# Side-chain replacements in a nanobody against a Nocardioides SsgA protein

The starting design was a nanobody (VHH) directed at an SsgA family sporulation/cell division regulator from Nocardioides.

Starting nanobody: QLQLQESGPGLVKPSETLSLTCTVSGGSVLKVNTLLGWIRQPPGKGLEWIGHIQYGGYTNYNPSLENRVTISVDTSKNQFSLKLSSVTAADTAVYYCARVDILFPYSGKELVVYRGQGTLVTVSS

Target: MDARGRSVELPAGLRYDPLDPWAVEIAFGRTGEEVRWLIGRELLMVGRTDPVGEGDVLVSPSIDERGRASVILELCSPSGRLIAQLSTRELTAFLDRTVAAVPPGTEQVDLDRLVAALVSASE

Co-folded model of the target and the binder:
Amino acid sequence: MDARGRSVELPAGLRYDPLDPWAVEIAFGRTGEEVRWLIGRELLMVGRTDPVGEGDVLVSPSIDERGRASVILELCSPSGRLIAQLSTRELTAFLDRTVAAVPPGTEQVDLDRLVAALVSASE
Amino acid sequence: QLQLQESGPGLVKPSETLSLTCTVSGGSVLKVNTLLGWIRQPPGKGLEWIGHIQYGGYTNYNPSLENRVTISVDTSKNQFSLKLSSVTAADTAVYYCARVDILFPYSGKELVVYRGQGTLVTVSS
Repeated sequence: MDARGRSVELPAGLRYDPLDPWAVEIAFGRTGEEVRWLIGRELLMVGRTDPVGEGDVLVSPSIDERGRASVILELCSPSGRLIAQLSTRELTAFLDRTVAAVPPGTEQVDLDRLVAALVSASE
Repeated sequence: QLQLQESGPGLVKPSETLSLTCTVSGGSVLKVNTLLGWIRQPPGKGLEWIGHIQYGGYTNYNPSLENRVTISVDTSKNQFSLKLSSVTAADTAVYYCARVDILFPYSGKELVVYRGQGTLVTVSS
């Protein structure tokens, strides 16, 4: 239920699992609660320089209160909307580590499952 | 209602380059979290992945074909293409273009797969 958006400026934890190479997990800390979200790695990469969205996530470049480059994440869920601000420098450092672990273009694709889906998706 | 349509010659001579184009309608060819690819099915055989290209131009090709394959995107025509060089009779197949959107709804990950109708390419003198 999306009765109303809620803006939250919290430290955000970013995690990357090379076994799920298309996704970045973001976790938000609140008093006694954590909210976890999967975001496309490519969406975060592009969103540092160009506003870009996919589904319930919008990523856009911004400037923080001290004039430093930042990235705004808008995340919409049935329970509401979260807005988070990340340092572009820290996000870039994180993304660089993910690129070192799994370079773009080398992300694992389960080709047998994909081919099976293509054969069965004929309607 | 995104759709894919293959186009290109149905007959290619041995040693020449097979060239196919996939036109995307109902959506942009250039999109994050999207794989644009080619598969083929030789007569009487299963589907074989040829390769794909993703946002930013990164490619991943079937190692058995990689020296002969080029996949590219033309955003101005909303198309992506396959070139397979130095073809032989073994390259005769039905060729399909495909698109995979990797979606991240708020609590998960979802794949949406689109495939063209396929086009027969025969390699013959």

Numbering is sequential along each chain, not by an antibody scheme. All structures were predicted, and effects on binding were computed from them rather than measured.

The binder's CDR1 and CDR2 lay around target W22, E42 and V46, while CDR3 reached from W22 to the target strand containing L38. Framework residues covered the target helix bearing L111, V115 and L118.

## 1. Variant N33S, Y58I

In CDR1, the backbone of N33 hydrogen-bonded to target E42, and in CDR2, Y58 rested on target P104. The variant was predicted to bind on par with the starting design. S33 and I58 kept both contacts, which suggests that neither required the original side chain.

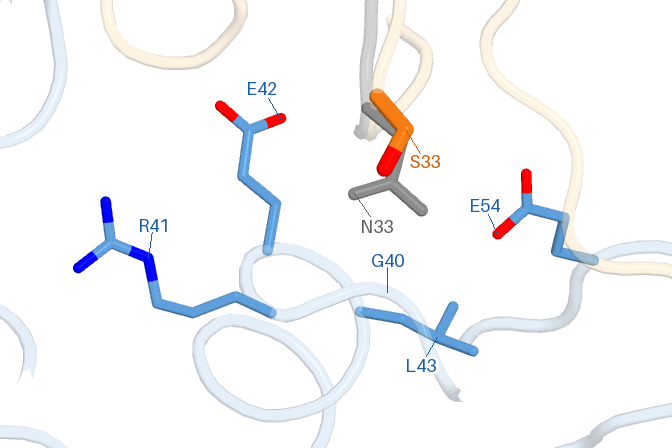
N33S near target E42 and E54, with the old side chain gray, the new one orange and target residues blue. The close-ups each come from a single predicted structure, whose polar contacts are dashed; a bond that most other predictions lack is treated as absent in the text.

## 2. Variant Q54S, Y106G

Q54 in CDR2 touched target W22 and hydrogen-bonded to target E42 and E107, while Y106 in CDR3 lay against target W37, S77 and P78. The pair was modelled as detrimental to binding. S54 only grazed E42 and G106 had no stable contact, so either loss could have been responsible.

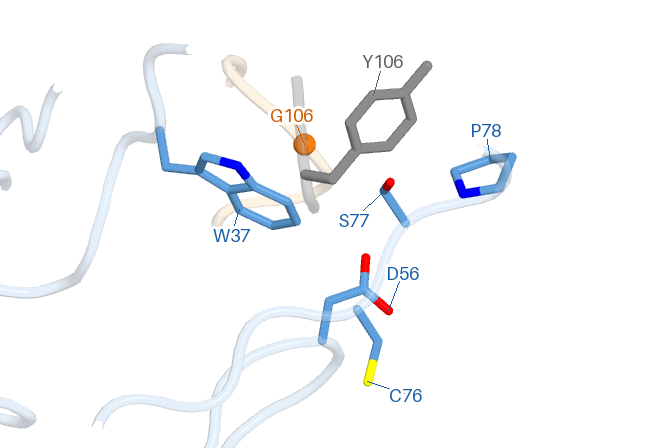
Y106G beside target W37, S77 and P78.

## 3. Variant V32R, Q54L

These replacements removed CDR1's V32, which sat on target V46 and V52, and the hydrogen-bonding amide of Q54. Binding dropped in the model. R32 found no lasting partner, and L54 retained only target W22. A charge probably suited the valine patch poorly, and leucine's side chain cannot hydrogen-bond, but the effects were not separated.

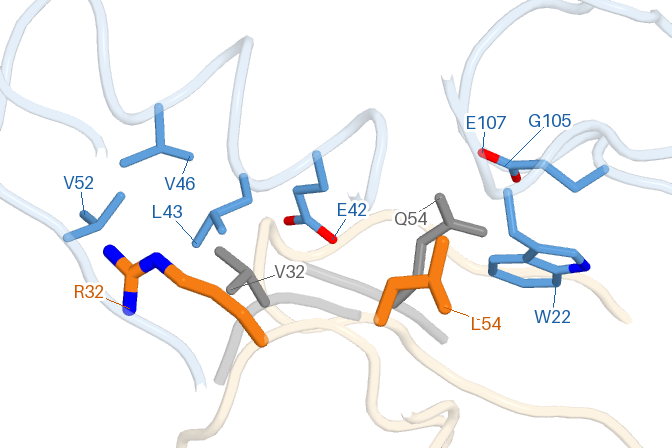
V32R and Q54L among target W22, E42, V46, V52 and E107.

## 4. Variant Q54R

Q54, the partner of target E42 and E107, was replaced alone. Predicted affinity was compromised. R54 formed salt bridges with both glutamates and still touched target W22, so the contacts do not explain the decline.

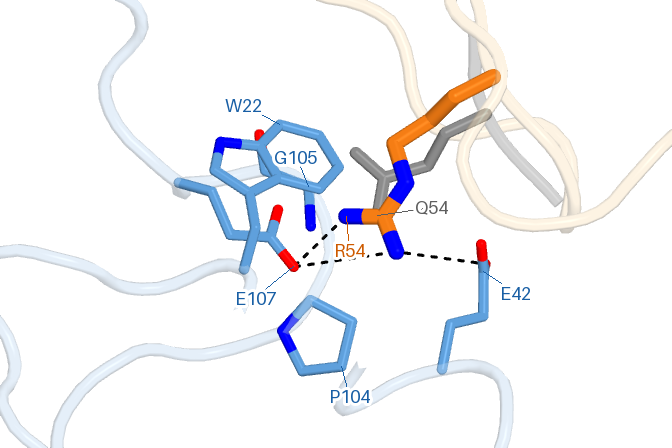
Q54R with target W22, E42 and E107.

## 5. Variant T34K

T34 in CDR1 only skimmed target E42. With lysine there, the complex was expected to form about as readily as before. K34 remained just as peripheral and made no salt bridge, perhaps explaining why its charge added nothing.

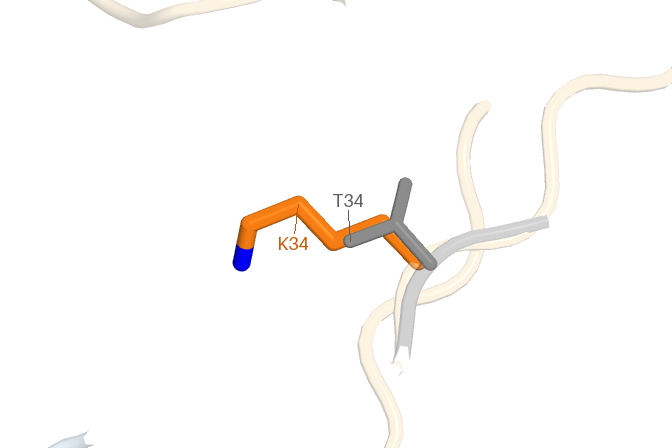
T34K, with no target residue near enough to draw.

## 6. Variant L35G

L35 in CDR1 leaned on target W22. The glycine variant was predicted to bind more weakly than the working design, still the starting sequence. G35 lost that contact, and binder Q54 and R115 each lost a hydrogen bond. Leucine probably both covered the tryptophan ring and steadied the wider interface.

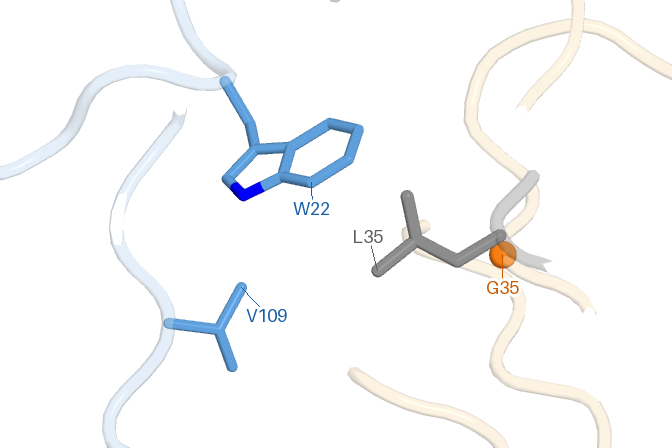
L35G near target W22 and V109.

## 7. Variant I102Y, G108Q

In CDR3, I102 contacted target W22 and G108 brushed target L38. Together the replacements were computed to be roughly neutral for binding. Y102 kept W22, while Q108 had no stable partner. Binder S107 gained a hydrogen bond to the backbone of target R36 as binder Y106 left target W37, possibly an even trade.

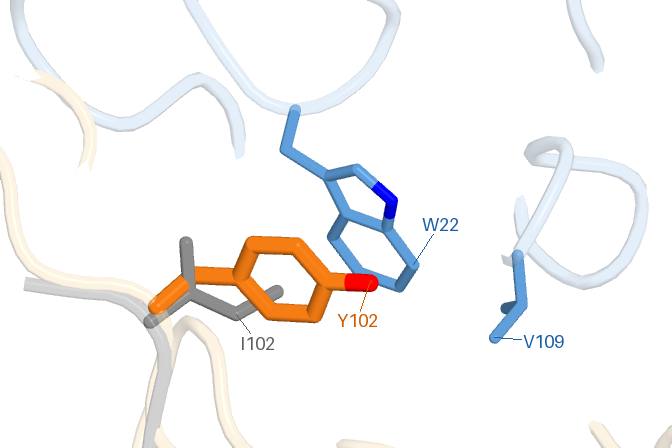
I102Y near target W22 and V109.

## 8. Variant N33S, Q54D

Binder N33 and Q54 both hydrogen-bonded to target E42, the former through its backbone. With both replaced, modelled binding held about steady. S33 preserved the backbone bond, but D54 put a negative charge near target E42 and E107. The contacts do not reveal why this was tolerated.

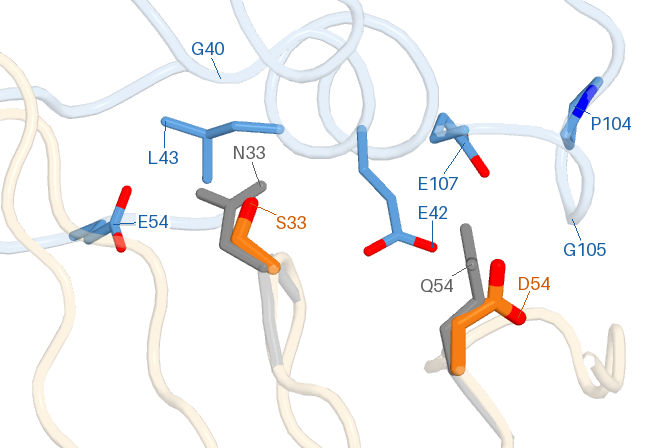
N33S and Q54D around target E42, E54 and E107.

## 9. Variant I102L, L103K

CDR3 neighbors I102 and L103 lay against target W22 and E54, respectively. Replacing them improved predicted affinity, and this variant became the working design. L102 stayed on W22, and K103 formed a salt bridge with E54. Lysine plausibly suited the acidic partner better than leucine had, although neither replacement was tried alone.

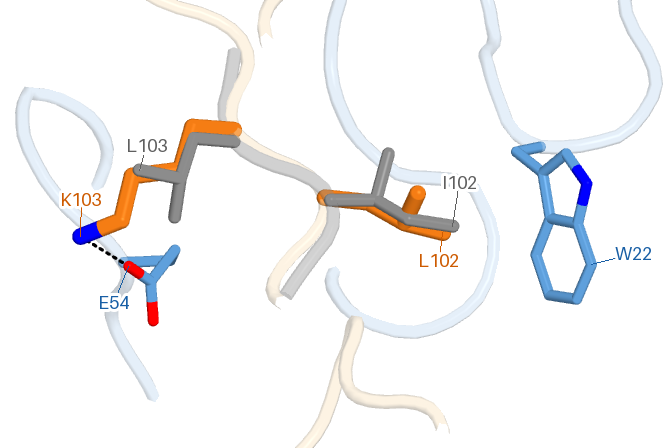
I102L and L103K with target W22 and E54.

## 10. Variant Y58N, V100S

Binder Y58 now covered target P104 and G105, and V100 in CDR3 met target L114. The variant's complex was expected to form far less readily. N58 kept its contacts, but S100 scarcely reached L114, and binder Q54 lost target W22 and E107. Shrinking two largely nonpolar side chains into polar ones may have unsettled this region.

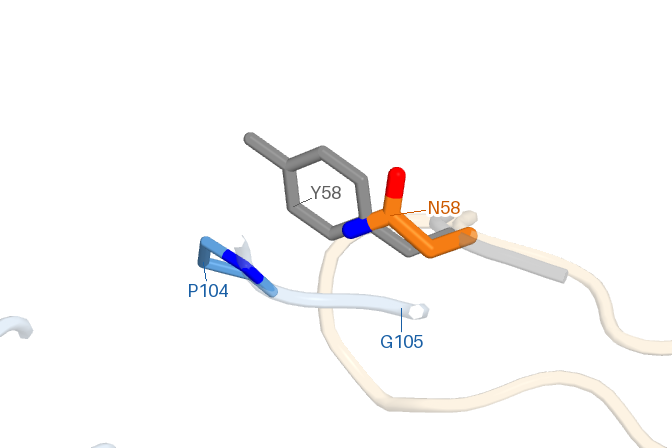
Y58N beside target P104 and G105.

## 11. Variant Q54S, Y106G

This pair returned, now alongside binder L102 and K103. Q54 still engaged target W22, E42 and E107, and Y106 target W37, S77 and P78. Binding was predicted to be weaker than the working design's. G106 made a backbone-to-backbone hydrogen bond with target L38, but S54 hardly reached E42, presumably being too short.

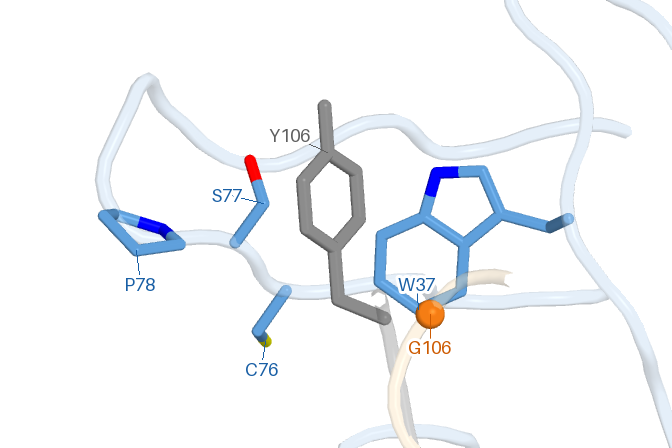
Y106G next to target W37, S77 and P78.

## 12. Variant Y106G

Here binder Y106 gave up its ring, which lay on target W37, S77 and P78, while Q54 stayed. The replacement was modelled as beneficial for binding and was carried forward. G106 again bonded to the backbone of target L38, and binder K109 settled against target D20 and L38. Glycine's flexibility probably let the loop meet the strand. The comparison also points to Q54S as the liability in variant 11.

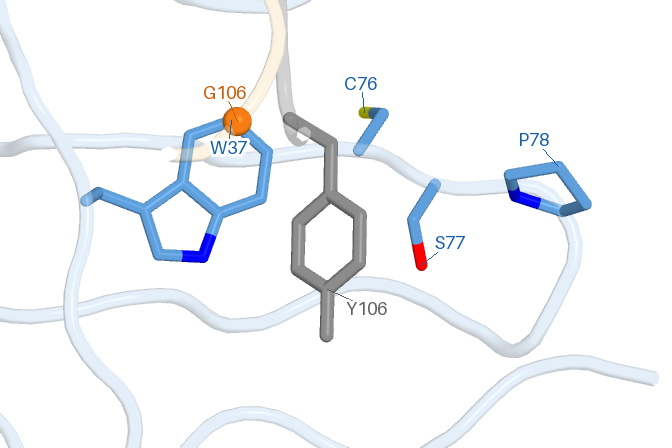
Y106G with target W37, C76, S77 and P78.

## 13. Variant N33L, S107Y

Binder N33 offered a backbone bond to target E42, while S107 in CDR3 only grazed target R36 and L38. Computed binding rose, and both replacements joined the working design. L33 kept the bond and added packing against target G40, E42 and E54. Y107 spread over target E25, R36, W37 and L38, hydrogen-bonding to E25. Both larger side chains apparently covered unused surface, though their shares are unknown.

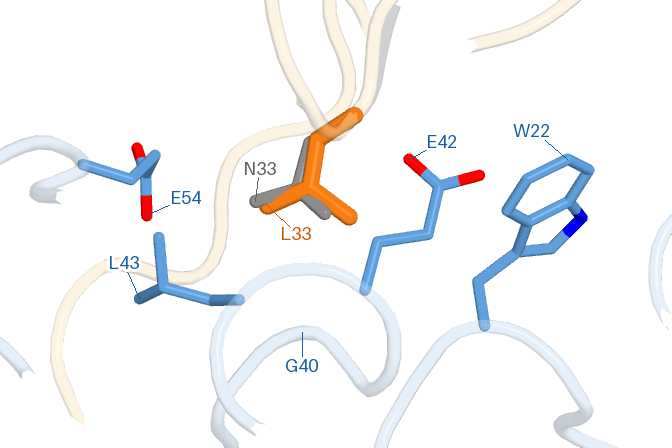
N33L among target G40, E42 and E54.

## 14. Variant G108S

Binder G108 had only glancing contact with target L38. With serine, predicted affinity was about conserved, and the working design was left unchanged. S108 was equally marginal, suggesting that this position contributed little.

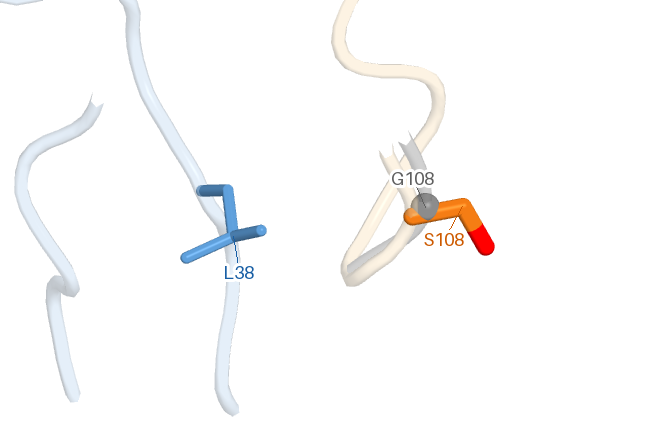
G108S near target L38.

## 15. Variant K103Y, G106N

By now binder K103 rested against target E54 without the salt bridge, and G106 bonded to the backbone of target L38. After both replacements, the complex was expected to form less readily. Y103 still touched E54, but N106 had no stable contact, and binder K109 lost L38. Losing the backbone bond is a plausible cause, as is losing lysine's charge.

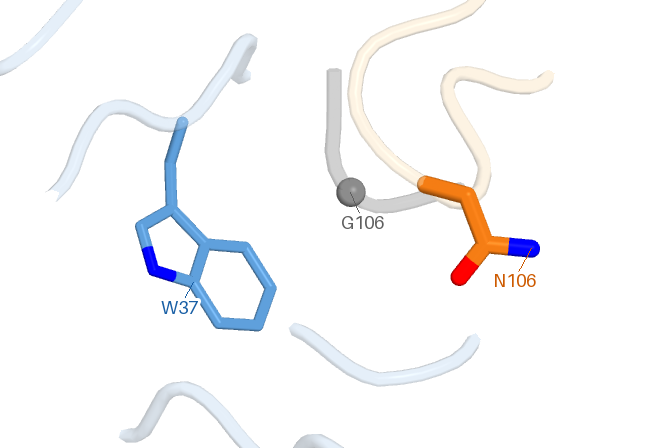
G106N beside target W37.

## What this target wants from a binder

The best design was variant 13, combining N33L, I102L, L103K, Y106G and S107Y. It was predicted to bind far better than the start, with a confidently modelled interface.

Final nanobody: QLQLQESGPGLVKPSETLSLTCTVSGGSVLKVLTLLGWIRQPPGKGLEWIGHIQYGGYTNYNPSLENRVTISVDTSKNQFSLKLSSVTAADTAVYYCARVDLKFPGYGKELVVYRGQGTLVTVSS

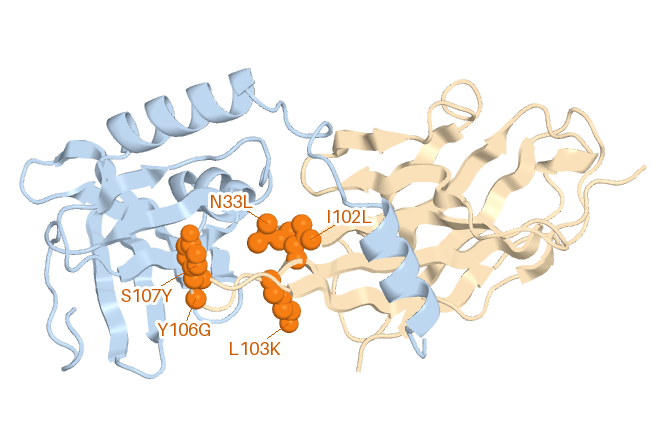
The final complex, with the target pale blue, the binder pale orange and the changed side chains as orange spheres.

The predictions favor hydrophobic cover for target W22 from binder L35, L102 and F104, and for target V46 and V52 from binder V32. Nonpolar framework residues I39, L47 and W49 cover the target helix. Near the target's glutamates, the models favor binder Q54, with L33 and K103, each introduced as half of a pair. Along the target strand, they favor glycine at binder position 106 for backbone pairing, followed by a broad, hydrogen-bonding tyrosine.

The predictions argue against glycine at binder position 35 and serine or arginine at 54, and against the pairs V32R/Q54L, K103Y/G106N and especially Y58N/V100S. Charge matching alone was a poor guide: beside the same target glutamates, binder R54 lowered predicted binding, whereas D54, together with S33, was tolerated.